User: Which surface of the target does the binder cover? The target is a TlpA family protein disulfide reductase from Bacteroidota, possibly just one domain of it.

Target sequence: MKKILLTAALIFTALFLSAQEKDNGNIVKTGDMVPDFKVKMFDGKETDIKALKGKVVLINFWATWCPSCIQELAVVQKEIIDRFAGKEFVFLPVSREDAYEKIAAFRKARGHNFPMGMDTDRSVYSKFAKISIPRNYVVDKTGKIVHMDIGYTPAQFKEMIEVIEKLLK

Starting minibinder: MDAVERLIVEAAEEQYQRLKADPETEIDEAQKQFYEGFMARVDAQPELKPKISLRHFALLEQAFDQVMARVAADQ

Predicted complex (target, then binder):
């Protein structure tokens, strides 16, 4: 019972500390051209971001150990893949720091079949941000970042979908 | 306090103690350790998985911020 009281005090204390300004870890901002990168894909191929110009790209940084990332990925098939099928659109999820074997086990357990970038050494992620996942970047057909999110909520995800829809009209 | 909230609390306390013992841990590694601790507790009690809600994910993120704030205050 003493542990519960101490933890309740910790939760209350964090509410006060959340009023302090925090570095959100952004390196890029909306309006920037997407950083140049190539990423090795789970199927053994390579994706070059420059080759995706002319399409809207959703770049999603995540990890197998990130609970809110896992929650977000659970809706991707319906809300991203199926929704934008046949459009000039690319979904590019990139696992930060996971080894191939962890990514493979995760995909098998969840039945995921969509593309997957592997940023095992964190070098791609580090061009965009210093800390925090999940992160979403919507890149327009010219290669400009037009929308960015940190974390996952259904409301943020819906707003991101609306941005993508407008870009694809 | 529901059972999922108790797992969050336990993972947070474990991570706070880990960081006190090794205060040079980078923030990303600390976050990974915390989330892994929570996920391990969920895996050990799989009957709780259907009870995890959006509110629990928000609390999990807040709990990590609290752990980091506590460690910083201990300097």
């Amino acid at each position: 019972m003493k542990k519960i009281l101490l933890t309740a005090a910790l939760i209350f204390t964090a509410l006060f500390l959340s009023a302090q300004e925090k570095d959100n870890g952004n390196i890029v901002k909306t309006g920037d051209m997407v950083p140049d990168f190539k990423v090795k894909m789970f199927d053994g191929k390579e994706t070059d971001i420059k080759a995706l110009k002319g399409k809207v790209v959703l770049i999603n940084f995540w990890a197998t150990w990130c609970p809110s990332c896992i929650q977000e990925l659970a809706v991707v098939q319906k809300e991203i893949i199926d929704r934008f099928a046949g459009k000039e659109f690319v979904f590019l999820p990139v696992s930060r720091e996971d080894a191939y074997e962890k990514i493979a086990a995760f995909r098998k357990a969840r039945g995921h079949n969509f593309p997957m970038g592997m940023d095992t050494d964190r070098s791609v992620y580090s061009k965009f941000a210093k800390i925090s996942i999940p992160r979403n970047y919507v890149v327009d057909k010219t290669g400009k970042i037009v929308h960015m999110d940190i974390g996952y909520t259904p409301a943020q995800f819906k707003e991101m979908i609306e941005v993508i829809e407008k870009l694809l009209k | 306090m529901d059972a999922v909230e108790r797992l969050i609390v336990e993972a947070a306390e474990e991570q706070y103690q880990r960081l006190k013992a090794d205060p040079e841990t980078e923030i990303d590694e600390a976050q990974k350790q915390f989330y892994e601790g929570f996920m391990a507790r969920v895996d050990a009690q799989p009957e709780l998985k259907p009870k995890i809600s959006l509110r629990h994910f928000a609390l999990l993120e807040q709990a990590f911020d609290q752990v980091m704030a506590r460690v910083a205050a201990d300097q």

Model: The site spans the loop and helix carrying the target's pair of nearby cysteines, along with neighbouring loops and the end of a strand. The starting binder has no reliable placement on the target. Every structure and effect on binding here is a prediction, presumably a reasonable guess, and none is a measurement.

User: What does the binder substitution E61R do?

Model: E61R scores about level with the starting sequence. It reverses a charge in helix 4, but neither version docks convincingly, so there are no contacts to compare.

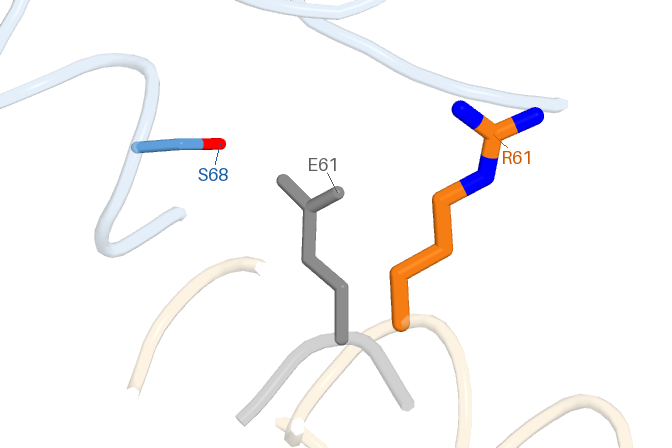
E61R near target S68, with the old side chain gray, the new one orange and target residues blue. In every panel, a dashed line is a polar contact in that particular model; only those that persist from model to model count as bonds in the text.

User: And A69L?

Model: With A69L, predicted binding is essentially unchanged. Helix 4 gains a larger hydrophobic side chain, yet the binder's placement stays uncertain.

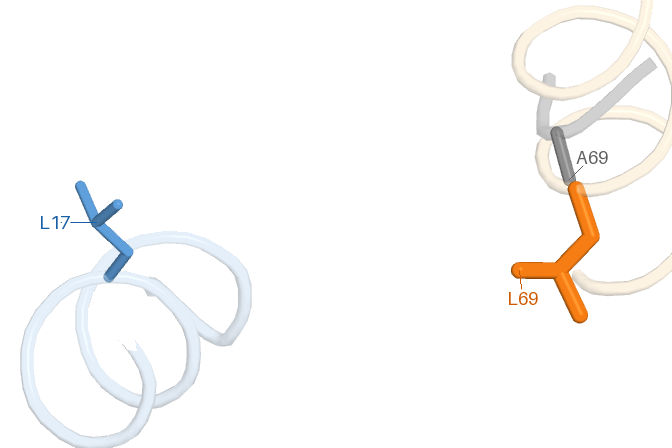
A69L, shown with target L17.

User: What about V9A+I27K?

Model: V9A+I27K is about as likely to bind as the start, by the model. Neither the smaller side chain in helix 1 nor the lysine in helix 2 keeps in contact with the target.

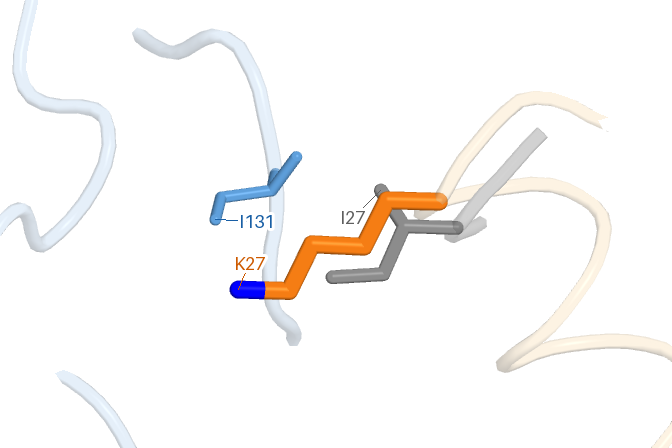
I27K, shown with target I131.

User: How does M39F fare?

Model: M39F also scores about the same. The new ring in helix 2 lies against target W65 and I70, a chemically reasonable match, but that brings no clear benefit. The starting sequence remains the parent sequence.

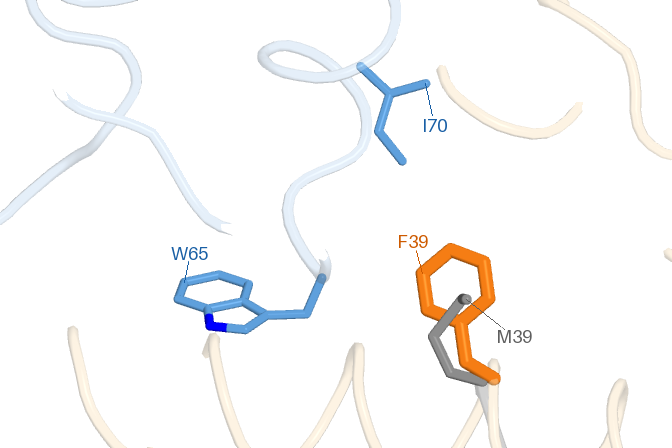
M39F with target W65 and I70, the old binder overlaid on the new pose.

User: What happens with Y35W?

Model: Y35W is predicted to bind far more tightly and becomes the parent sequence. The tyrosine version has no dependable pose, whereas the tryptophan settles helix 2 against target W65, C66, P67 and I133. This patch is largely nonpolar, and a broad ring without tyrosine's hydroxyl probably suits it.

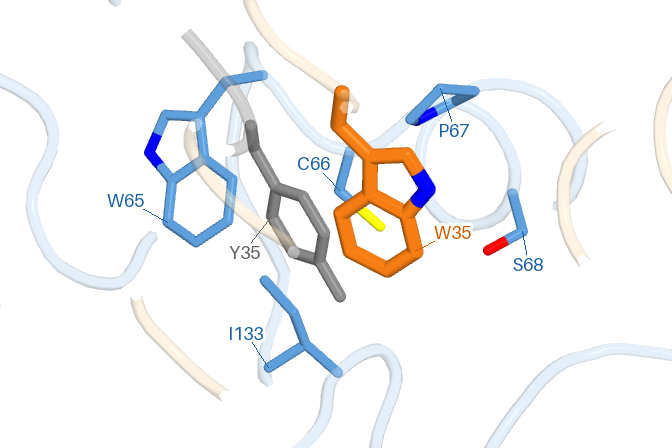
Y35W with target W65, C66, P67, S68 and I133.

User: Next, K32W+W35F?

Model: K32W+W35F scores far below the parent sequence. Both helix 2 positions originally rest on target W65, and both leave it as the binder adopts another pose. W32 meets target S68, P134 and G151, while F35 meets P67 and S68. Losing W65 may be the cost, but this mutant cannot tell us which substitution is responsible.

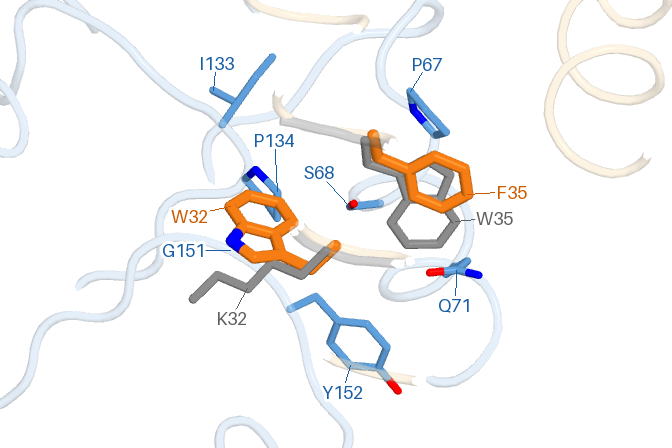
K32W+W35F with target P67, S68, P134 and G151, the old binder overlaid on the new pose.

User: And K32Y+E36Y?

Model: K32Y+E36Y is much less likely to bind, by the model. Binder K32 and E36 both lie against target W65, and with tyrosines there, no reliable pose remains. Long, flexible side chains may fit beside that ring more easily than rigid aromatics.

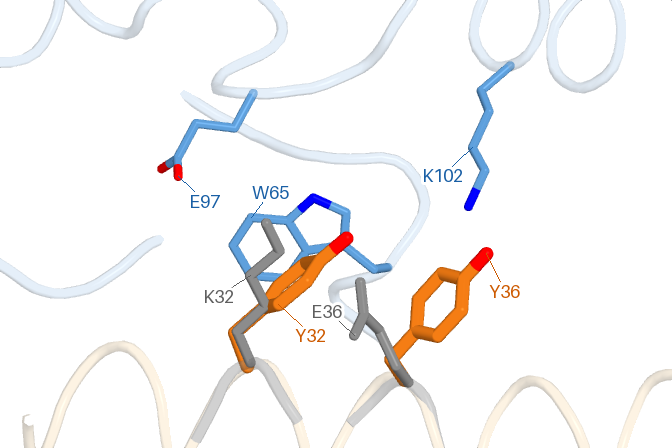
K32Y+E36Y overlaid on the earlier pose, with target W65, E97 and K102.

User: What does D28N+K32M do?

Model: D28N+K32M is expected to be a much weaker binder. In the parent sequence, D28 of helix 2 forms salt bridges with target R96 and R122, touches I131 and hydrogen-bonds to the S132 backbone, though it also sits near the like-charged E97. The mutant has no settled placement. Asparagine cannot form salt bridges, which is a plausible cause, but K32 changes too.

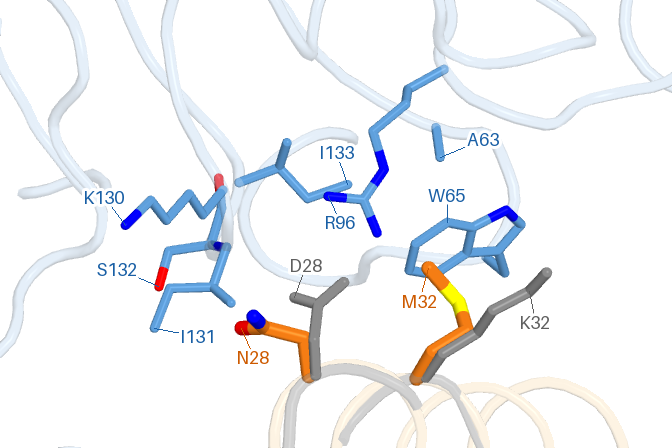
D28N+K32M overlaid on the earlier pose, with target W65, R96, I131 and S132.

User: How about L54F?

Model: L54F leaves predicted binding about where it is. Leucine and phenylalanine at this helix 4 position both rest on target P154, so the ring finds no new partner. The parent sequence keeps L54.

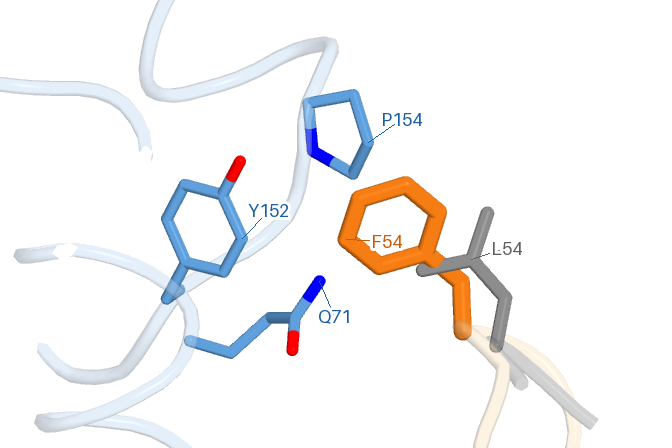
L54F with target Q71, Y152 and P154.

User: And E26I+D28N?

Model: E26I+D28N is predicted to bind more weakly. Binder loop residue E26 has no lasting contact, and I26 only grazes target R122. N28 gives up the salt bridges, instead leaning on R122 and hydrogen-bonding to the K130 backbone. As the pose shifts, binder I27 reaches target I131 and binder K32 bonds to the backbone of target E97, apparently without making up the loss. This again suggests that the charge at 28 matters, without isolating it.

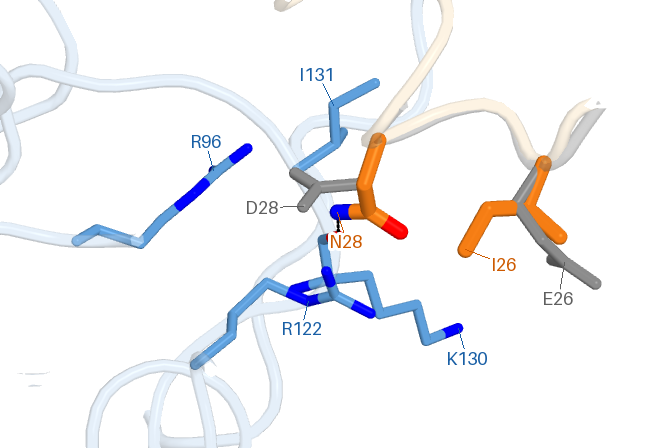
E26I+D28N with target R96, R122, K130 and I131, the old binder overlaid on the new pose.

User: What comes of E26D+Q31L?

Model: E26D+Q31L is far more likely to bind, by the model, and joins W35 in the parent sequence. Neither old residue holds a steady contact. Now D26 touches target I131, and L31 in helix 2 lies across W65 and P67, plausibly extending the nonpolar cover.

The pose adjusts, bringing binder I27 onto target I131, D28 onto W65, and W35 onto I70 and away from C66. D28 loses its salt bridge to R122 but also escapes E97. The credit belongs to the two substitutions together.

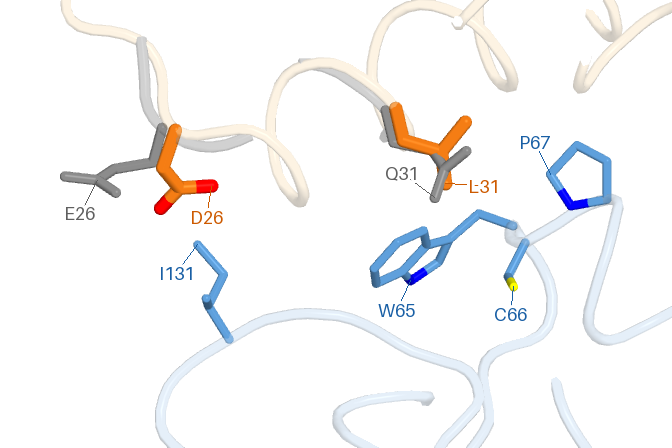
E26D+Q31L with target W65, C66, P67 and I131, the old binder overlaid on the new pose.

User: What if position 35 goes back to tyrosine, W35Y?

Model: W35Y scores far below the new parent sequence. Tyrosine keeps target W65 and P67 but misses I70. In the shifted pose, binder D28 and L31 come off W65, and D26 comes off I131. Binder E36 gains W65, and D28 regains R122 along with the unfavorable approach to E97. The hydroxyl may be awkward to accommodate on this nonpolar patch.

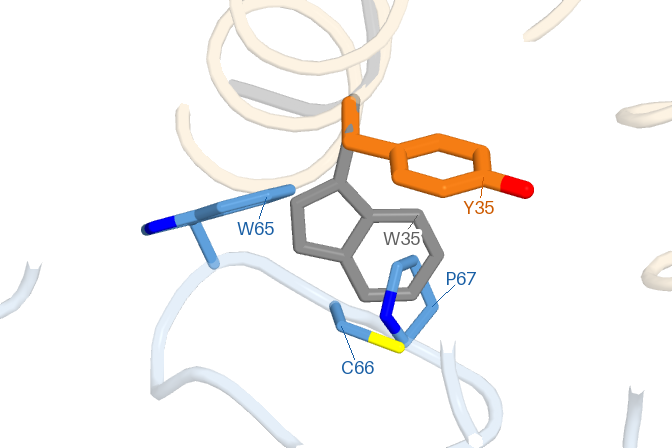
W35Y with target W65, C66 and P67, the old binder overlaid on the new pose.

User: And D28W+L31K?

Model: Predicted binding is much weaker for D28W+L31K. W28 abandons the aspartate's partners, including target R96 and S132, for Y152, T153 and P154. K31 finds no steady partner where leucine covers W65 and P67. Binder W35 also loses W65, and D26 and I27 lose I131. A charge pair and a hydrophobic contact disappear together, and either could account for the drop.

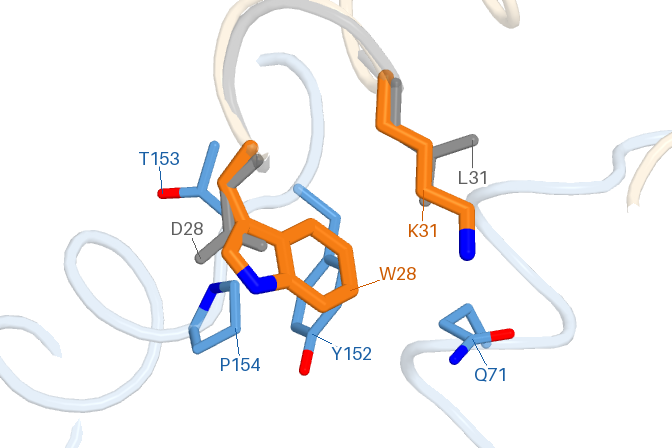
D28W+L31K with target Q71, Y152, T153 and P154, the old binder overlaid on the new pose.

User: What does D28E do?

Model: D28E is expected to be a weaker binder. Glutamate keeps the same contacts: target W65 and I131, the R96 salt bridge and the S132 backbone bond. The losses are elsewhere, as binder D26 and I27 leave I131 and binder E61 leaves target S68. The extra methylene may hold the binder slightly away, so length seems to matter as well as charge.

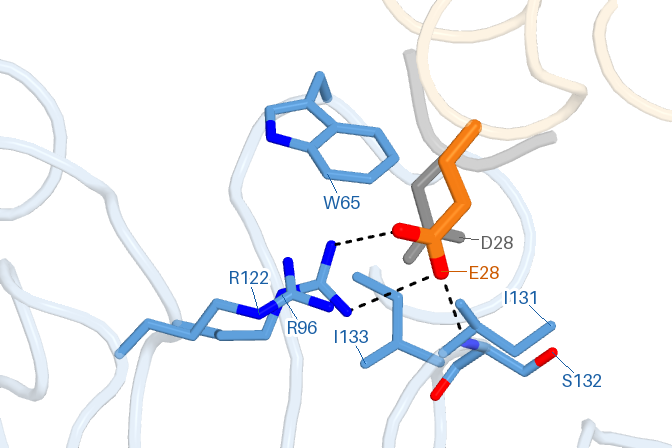
D28E with target W65, R96, I131 and S132.

User: How does K32Y do alone?

Model: By the model, K32Y is far less likely to bind. Lysine lies along target W65, whereas tyrosine ends up on T153 and P154 in a different pose. Here the substitution is isolated, which supports the idea that an aromatic ring at 32 is incompatible with the parent sequence's fit.

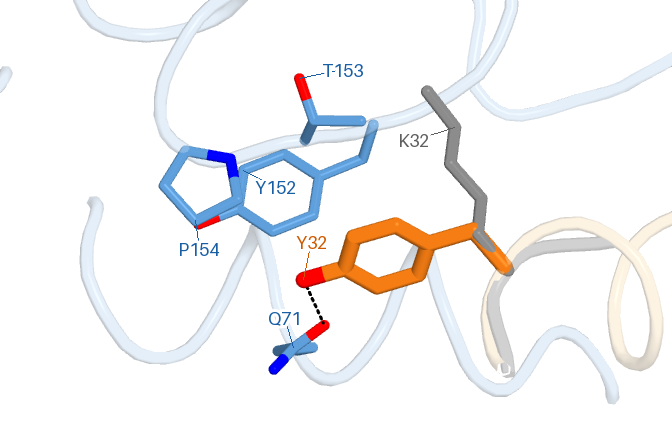
K32Y with target Q71, Y152, T153 and P154, the old binder overlaid on the new pose.

User: And V9A alone?

Model: V9A makes no real difference to predicted binding. This helix 1 position has no stable contact with the target as either residue, and valine stays.

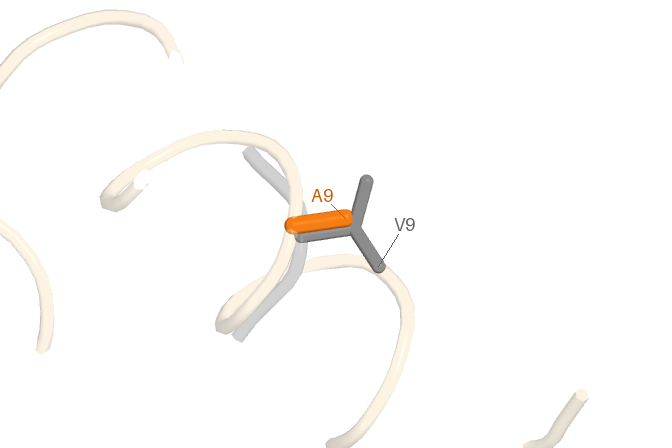
V9A, with no target residue close enough to draw.

User: What about I27K+W35F?

Model: I27K+W35F is predicted to bind more tightly, and both substitutions are kept. F35 covers target W65, P67 and I70 just as tryptophan does, so a smaller ring without a hydroxyl appears sufficient. K27 only brushes target I131, where isoleucine sits against it, and binder E61 gains a hydrogen bond to the target S68 backbone. These contacts do not clearly explain the gain or assign it to either substitution. They do suggest that K32W is the likelier problem in K32W+W35F, although that mutant has a different background.

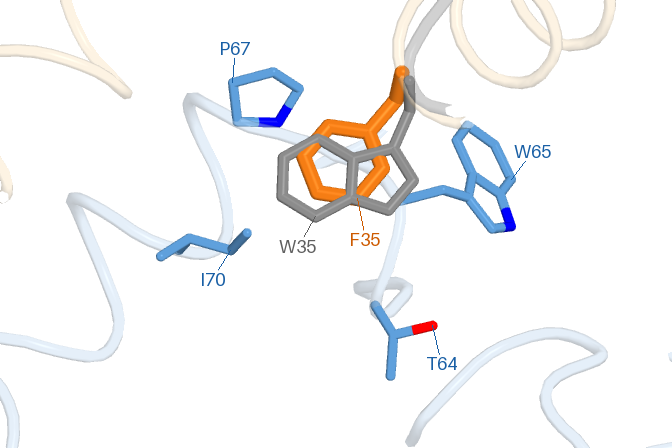
W35F with target T64, W65, P67 and I70.

User: Which design is best overall?

Model: That last mutant, which is E26D+I27K+Q31L+Y35F relative to the start. It is expected to be a far stronger binder than the starting sequence, and its interface is confidently predicted.

Final sequence: MDAVERLIVEAAEEQYQRLKADPETDKDEALKQFFEGFMARVDAQPELKPKISLRHFALLEQAFDQVMARVAADQ

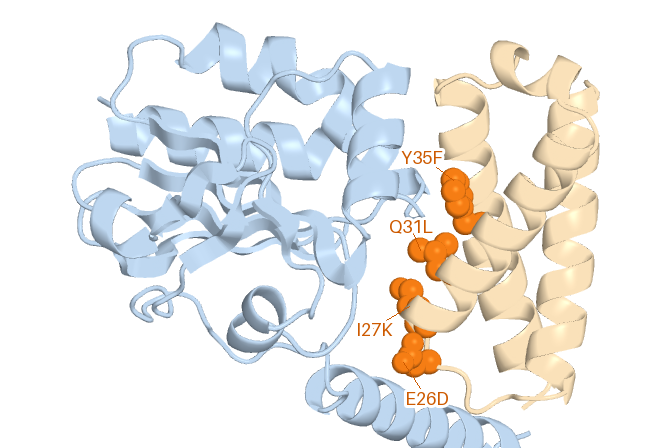
The final complex, with the target pale blue, the binder pale orange and side chains that differ from the start as orange spheres.

User: So what does this target want from a binder?

Model: The predictions favor nonpolar cover for target W65, P67 and I70, supplied by binder helix 2. That means phenylalanine or tryptophan at 35, leucine at 31, and a flexible lysine at 32 alongside W65. They also favor a short acidic side chain at 28, where aspartate pairs with target R96 and bonds to the S132 backbone. Binder D26 adds contact with target I131, though its contribution is never separated from that of L31.

Helix 4 completes the modelled interface, with binder L54 on target A74, F57 on P67, I70 and Q71, L60 on P67, and E61 at S68. Its preferences are less certain, since F57 and L60 are never varied.

The predictions argue against tyrosine at 35, aromatics at 32 and glutamate at 28. Removing the charge at 28 or putting lysine at 31 also looks unfavorable, although those changes appear only in combination with others.